# Reading the interface of a minibinder against a RelE/StbE toxin

The target is a bacterial addiction module toxin of the RelE/StbE family. The site considered here spans helical segments, a strand and neighboring loops.

Target sequence: MRVRYTPQAKSDLAEIFSFIARDNPAAARRVVADIRRDIMLVSDNPGIGRPGRIAGTRELVISQLPYIAAYRQQSAGIDVLAVLHTARDWPQSL

The binder is a helical minibinder of 86 residues.

Starting sequence: SDEARREVFAAISEADQRELRSILAQISPEVAGGLVEYLRPMVRGRPATPEQSERFGAAMQEVWPQSYALAARMLNLLRRVRRAAQ

Modelled complex:
């Protein structure tokens, strides 16, 4: 299954990395790796994510981290649309 | 099936057995069947069939609106079992 990260999702991951890396670069690397690993679980079975707040999307709550990956199912895999902090206001569109 | 349940239980840790038993007590037989049949190839280190994947995806779509906490527990169990099988 193919996983594609949109420009917004790539930017989200970079922001998460930079925020954590200011104080702990090794933790930043681990967090981003954990997010990507969890997303691979969804790419194998896109139907396991919860229905997204935005129509046509699904969401995966990242294991043991305060992040949610918003994604859309495609014919050959998934598009990761955003990676959001759980305490953040949800965007109106993705 | 009873055979699929026994196979899955025999293949996972005691902690995961306790969690699976607890989850199974809180979901419908249809959802339980979908979960167990999805775990079965996973404990064998094999990919699920398209039918197993579709059935489990539908089961999860049923659980999410009933209980986000329960659906999250099902996903976390899957994550642990998948990791142990690798």
């Amino acid at each position: 299954m193919r996983v594609r990260y949109t420009p917004q999702a790539k930017s989200d991951l970079a922001e998460i990395f930079s925020f954590i890396a200011r104080d702990n670069p090794a933790a930043a690397r681990r967090v981003v790796a954990d997010i990507r690993r969890d997303i691979m679980l969804v790419s194998d079975n896109p139907g396991i994510g919860r229905p997204g707040r935005i129509a046509g999307t699904r969401e995966l709550v990242i294991s043991q981290l305060p992040y949610i990956a918003a994604y859309r199912q495609q014919s050959a895999g998934i598009d990761v649309l955003a990676v959001l902090h759980t305490a953040r206001d949800w965007p109106q569109s993705l | 099936s009873d055979e699929a349940r026994r196979e899955v239980f025999a293949a996972i840790s005691e902690a995961d057995q306790r969690e699976l038993r607890s989850i199974l007590a809180q979901i419908s037989p249809e959802v339980a069947g979908g979960l167990v049949e999805y775990l079965r190839p996973m404990v064998r280190g094999r990919p699920a069939t398209p039918e197993q994947s579709e059935r489990f995806g539908a089961a999860m779509q049923e659980v999410w609106p009933q209980s986000y906490a329960l659906a999250a527990r099902m996903l976390n169990l899957l994550r642990r079992v998948r990791r142990a099988a690798q």

All structures and binding outcomes described here are predicted by computer, and none comes from an experiment. Each candidate mutates the best design so far and is compared with it. Residues belong to the binder unless identified as the target's.

## The fourth and fifth helices against target L41 and I48

The first candidate is Q61T/R79T/R82L. Q61, in the fourth helix, hydrogen-bonds to the target's R58 and to its backbone at G47 and G49. In the fifth helix, R79 and R82 form salt bridges with target D38 and D44, respectively. Taken together, the mutations appear to disfavor binding in the prediction, and the starting design stays. The variant cannot be placed reliably on the target. Losing the arginines' charge pairing is a plausible cause, although the shorter side chain at 61 may also matter.

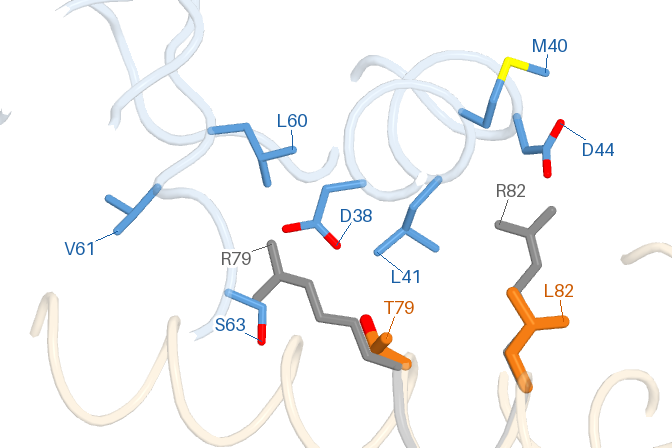
R79T and R82L laid onto the earlier pose near target D38, L41 and D44, with old side chains gray, new ones orange and target residues blue. Dashes in these pictures mark polar contacts in a single prediction; the text counts only contacts that most of the models share.

Next comes G57N/M60V/R79W. G57 grazes target N45 and G47, and M60 rests on target I48. Besides its salt bridge, R79 lies against target L41 and S63 and hydrogen-bonds to the backbone of target V61. Predicted affinity after these mutations is reduced. No dependable binding geometry emerges, so any explanation is an inference: tryptophan cannot replace arginine's charge, and valine may not reach as far as methionine.

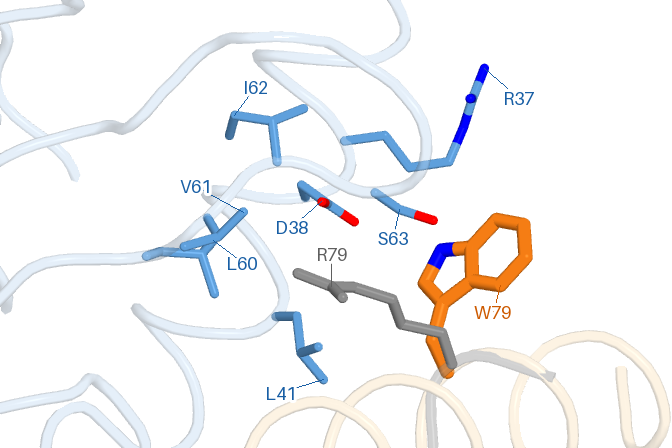
R79W laid onto the earlier pose, with target D38, L41, V61 and S63.

M60N/Y68Q/R79T changes M60 and R79 again, along with Y68, whose ring lies against target R50. With these mutations, the binder is predicted to hold the target less tightly. Its position is uncertain, but polar asparagine is probably a poor partner for target I48, and threonine cannot form a salt bridge with target D38.

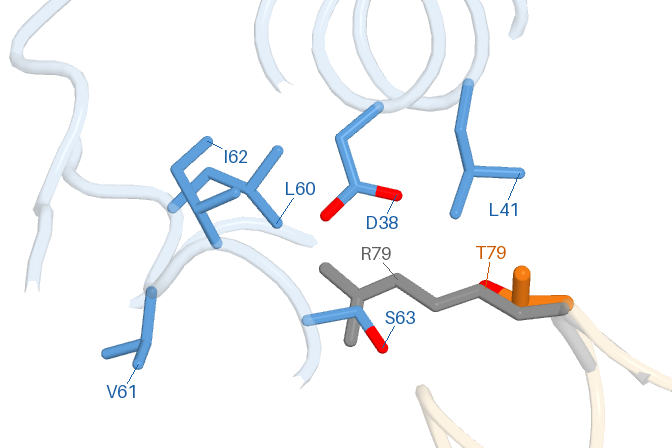
R79T superimposed on the earlier pose, beside target D38, L41 and S63.

Q61H/N76D replaces the glutamine that bonds to the target backbone and an asparagine that just brushes target S63. The short version is that worse binding is predicted, with no trustworthy picture of the new contacts. Histidine may be unable to reproduce glutamine's hydrogen-bond geometry, though the added negative charge at 76 could equally be responsible.

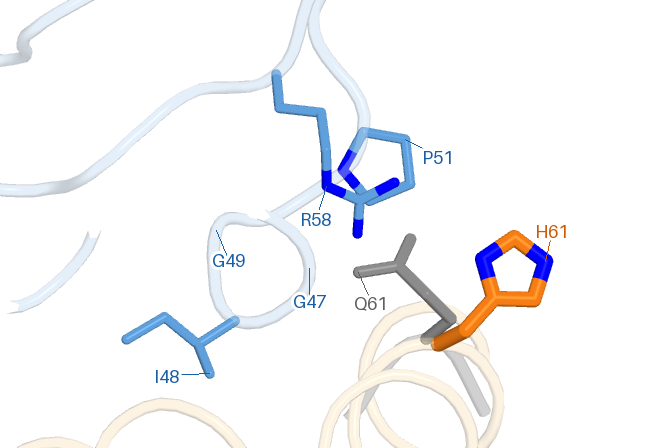
Q61H with target G47, G49 and R58.

In S53Y/F56K/R83P, the original S53 makes a backbone hydrogen bond with target N45, F56 leans on target I48, and R83 sits near the like charge of target R37. This variant is expected to lose affinity, so the starting design still stands. Its placement is unresolved. Lysine takes away an aromatic contact and proline tends to break helices, either of which could outweigh any relief of charge repulsion.

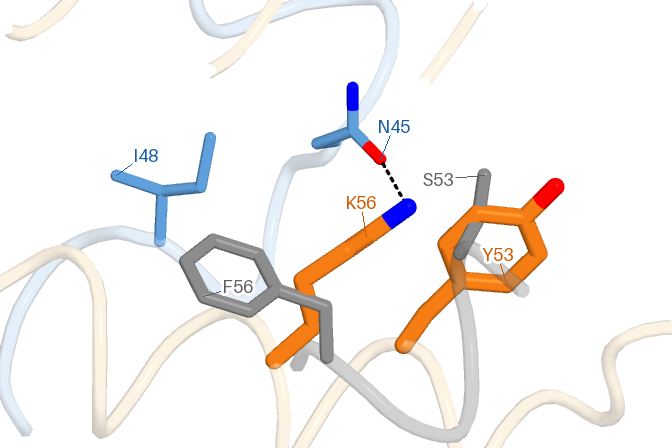
F56K and S53Y beside target N45 and I48.

## The fifth helix, from target R50 to target R37

Y68D changes only the tyrosine lying against target R50. Should it be adopted, the target is predicted to be held far more tightly. D68 forms a salt bridge with target R50, which suggests that this loop arginine is better served by an opposite charge than by an aromatic ring. Because the mutation comes alone, the gain can be assigned to it. This becomes the best design so far.

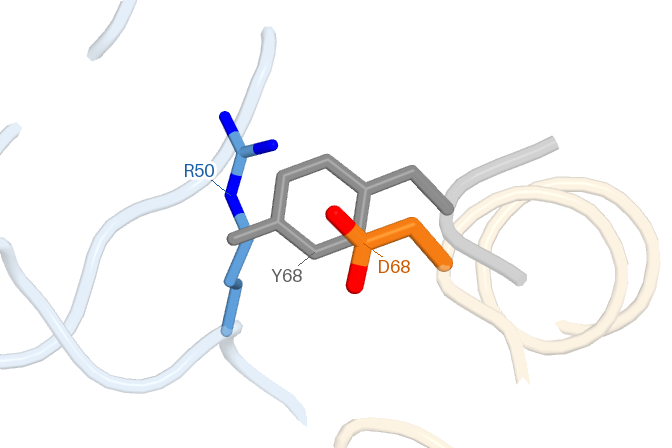
Y68D next to target R50.

L75V/R83D alters a leucine touching target I48 and an arginine that, in the current design, has no consistent target contact. Taken as a pair, the mutations appear to favor binding in the model, and both are carried forward. V75 now meets target L60, while D83 only skims target R37. Elsewhere, W64 gains contact with target V61 but loses target P51 and its bond to target G49, and N76 settles against target S63. An acid near target R37 makes electrostatic sense, but its effect cannot be separated from the repacking around valine.

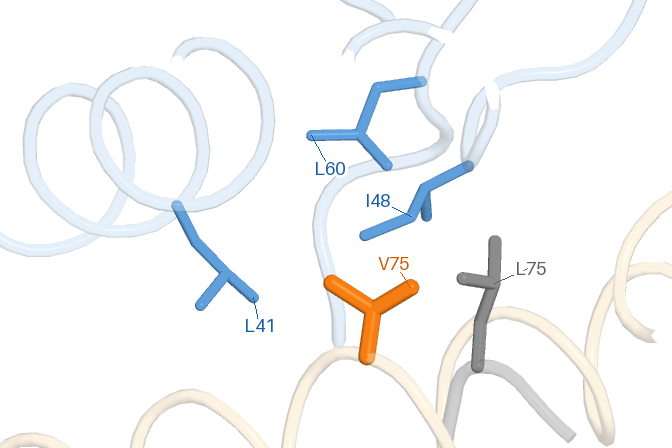
L75V among target L41, I48 and L60.

R82F replaces an arginine that now rests on target L41. Computed affinity after this mutation is greatly reduced, and R82 stays. The phenylalanine lies against target R37 instead, while W64 loses contact with target V61 and N76 with target S63. The position may need a flexible, polar side chain, as acidic target residues lie nearby, but these modest contact changes do not readily explain so large a loss.

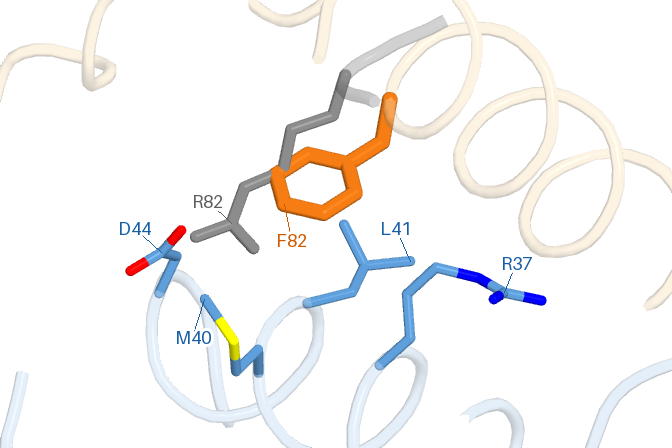
R82F with target R37, M40, L41 and D44.

## Around the target's backbone at I48 and its strand at V61

Y38H/W64S changes a third-helix tyrosine that lightly touches target N45 and I48. It also removes a tryptophan that hydrogen-bonds to the backbone of target I48 and covers target G49, R50 and V61. With this pair, the modelled binder appears to bind far less tightly, and it has no well-defined position. Serine is probably too small to replace either the surface or the reach of tryptophan, although H38 may contribute to the loss.

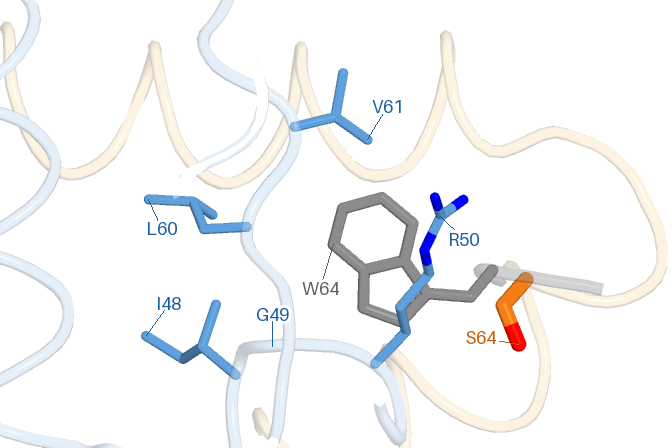
W64S laid onto the earlier pose, near target I48, G49, R50 and V61.

Q61R/R79E alters the glutamine bonded to target G47, G49 and R58, and the arginine paired with target D38. In short, the prediction is much worse binding. The new contacts cannot be read with confidence, but both mutations could bring like charges together: R61 with target R58, and E79 with target D38. Target R37 is also close to position 79, yet it apparently does not rescue the glutamate in this combination.

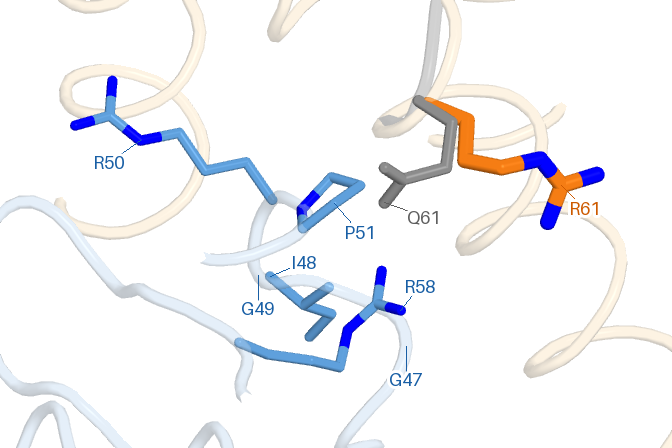
Q61R superimposed on the earlier pose, with target G47, G49 and R58.

A72I/N76F/L78M changes fifth-helix residues that touch target V61, S63 and L41, respectively. The variant is predicted to lose a great deal of affinity and is set aside. No reliable arrangement of the complex emerges. Isoleucine and phenylalanine are much bulkier than the residues they replace, so crowding against the target's strand and adjoining loop is a reasonable guess.

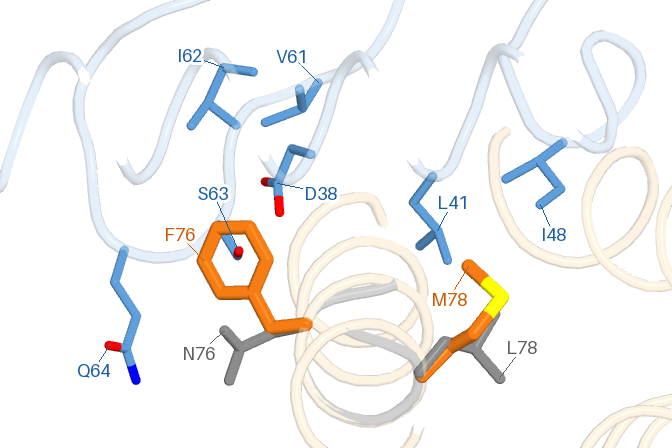
N76F and L78M laid onto the earlier pose, near target L41, V61 and S63.

Y38L/F56M/W64Y changes the aromatic residues around target I48: Y38 grazes it, F56 presses against it and W64 bonds to its backbone. If these mutations are adopted, the target is expected to be held more tightly, and this becomes the best design so far. Y64 hydrogen-bonds to the backbone of target I48 and R50, L38 rests on target N45, and M56 makes only glancing contact with target I48.

The neighbors adjust too. V75 reaches target I48 and R79 regains its bond to target V61, while S53 loses its bond to target N45 and Q61 its bonds to target G49 and R58. Unlike serine, tyrosine keeps a broad ring with a hydrogen-bonding group, which may explain why it fits. The gain, however, belongs to the whole set.

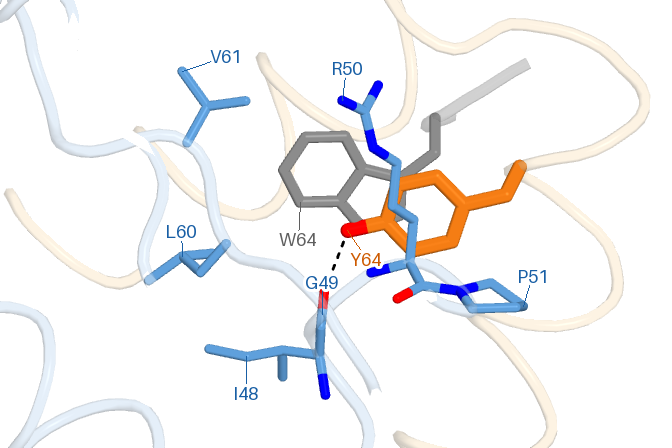
W64Y with target I48, G49, R50 and P51.

L38Y/Y64W/A72Q restores the earlier residues at 38 and 64, where leucine meets target N45 and tyrosine bonds to the target backbone. It also changes A72, now without a steady partner. Taken together, the mutations appear binding-neutral in the prediction, so the best design so far is unchanged. Y38 contacts target I48, W64 bonds to the backbone of target I48 and G49, and Q72 brushes target V61. Either ring seems workable at 64, though opposing effects could be cancelling.

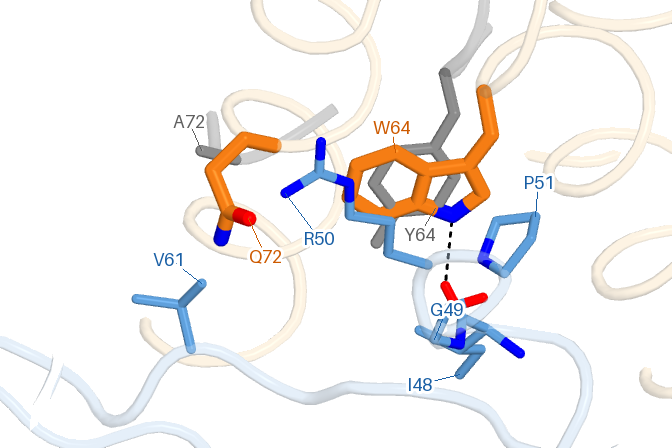
Y64W and A72Q near target I48, G49, R50 and V61.

## The contacts at target R37, D38 and R50

G57A/Y64W/D83R changes a glycine just touching target G47, the backbone-bonding Y64, and an aspartate that now forms a salt bridge with target R37. Predicted affinity after this set is reduced. A57 remains a marginal contact, and W64 makes the same contacts as in the previous candidate. R83, however, puts a positive charge near target R37, and R82 gives up its bond to that residue's backbone while pairing with target D44. The charge reversal is the likeliest cause, though it is not tested alone.

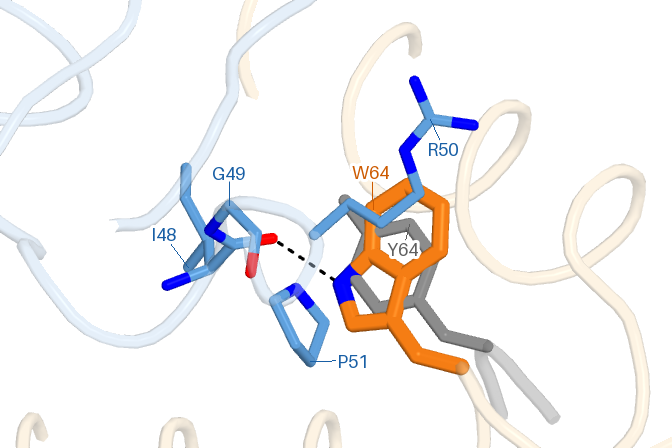
Y64W beside target I48, G49, R50 and P51.

In A11G/S53K/R79I, the original A11 has no stable target contact, and S53 skims target D44, N45 and P46. R79 pairs with target D38 and bonds to the backbone of target V61. With these mutations, the binder is predicted to bind far less tightly. I79 lies against target R37, D38 and L41, but its side chain can make neither of those polar interactions. K53 gains a bond to the backbone of target D44, while L38 and V75 lose their packing. The missing arginine probably matters most, although glycine could also destabilize the first helix.

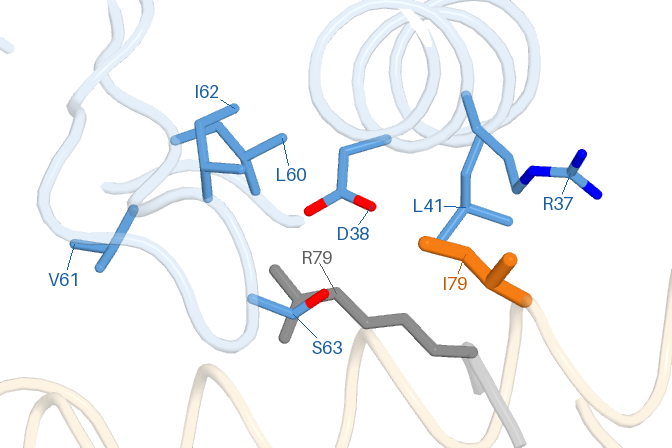
R79I among target R37, D38, L41 and V61.

M60W/D68Q/R82F replaces the methionine on target I48, the aspartate paired with target R50, and the arginine bonded to the backbone of target R37. The short version is much weaker predicted binding, and the mutations are not kept. The binder shifts on the target: W60 bonds to the backbone of target G47 and I48, Y64 loses its hold on target I48, and F82 meets target L41. Q68 has no lasting contact. The earlier single mutations at 68 and 82 suggest that both changes hurt, and the bulky W60 may also displace Y64.

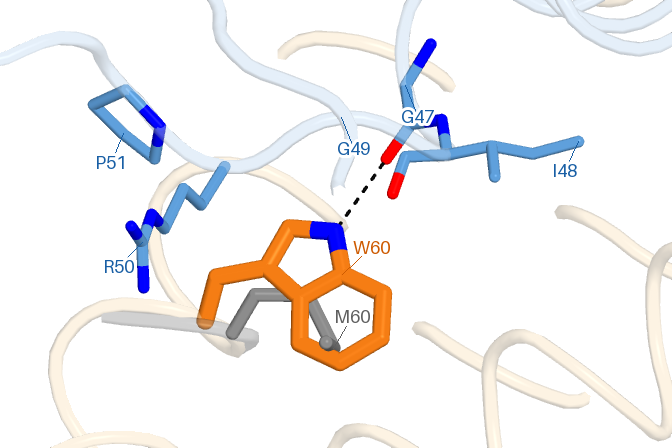
M60W with the old binder laid onto the new pose, near target G47, I48, R50 and P51.

## The whole interface

The best design overall carries Y38L/F56M/W64Y/Y68D/L75V/R83D. It is predicted to bind far better than the starting design, and its interface is modelled with confidence.

Final sequence: SDEARREVFAAISEADQRELRSILAQISPEVAGGLVELLRPMVRGRPATPEQSERMGAAMQEVYPQSDALAARMVNLLRRVRDAAQ

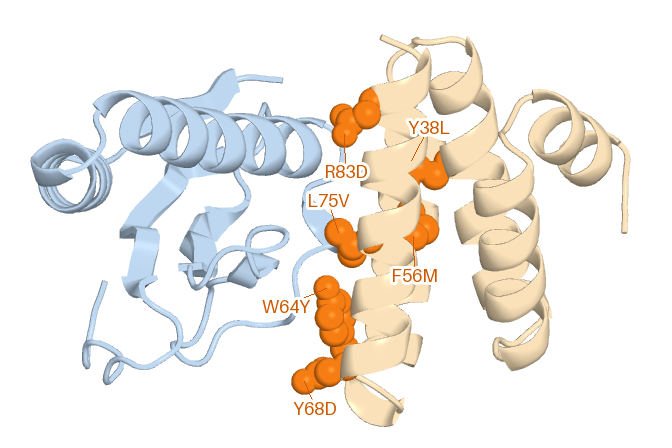
The whole final complex, with the target pale blue, the binder pale orange and side chains that differ from the start as orange spheres.

The predictions favor a fifth helix whose charges complement the target's: aspartate at 68 for target R50, arginine at 79 for target D38, and aspartate at 83 for target R37. Arginine is also preferred to phenylalanine at 82, where it bonds to the target backbone. The evidence is most direct at 68 and 82, which are each changed alone. Every candidate that replaces R79 fares worse, but always with other mutations present.

Around target I48, the predictions favor moderately sized hydrophobic residues, M60 and V75, with L38 against nearby target N45. Position 64 suits an aromatic residue that can hydrogen-bond to the target backbone, either tyrosine or tryptophan. With the caution that combined mutations require, the predictions argue against a small residue at 64, extra bulk at 60 or 76, proline in the fifth helix, and reversing the charge at 79 or 83. They also support keeping Q61, since every candidate that replaces it ranks lower.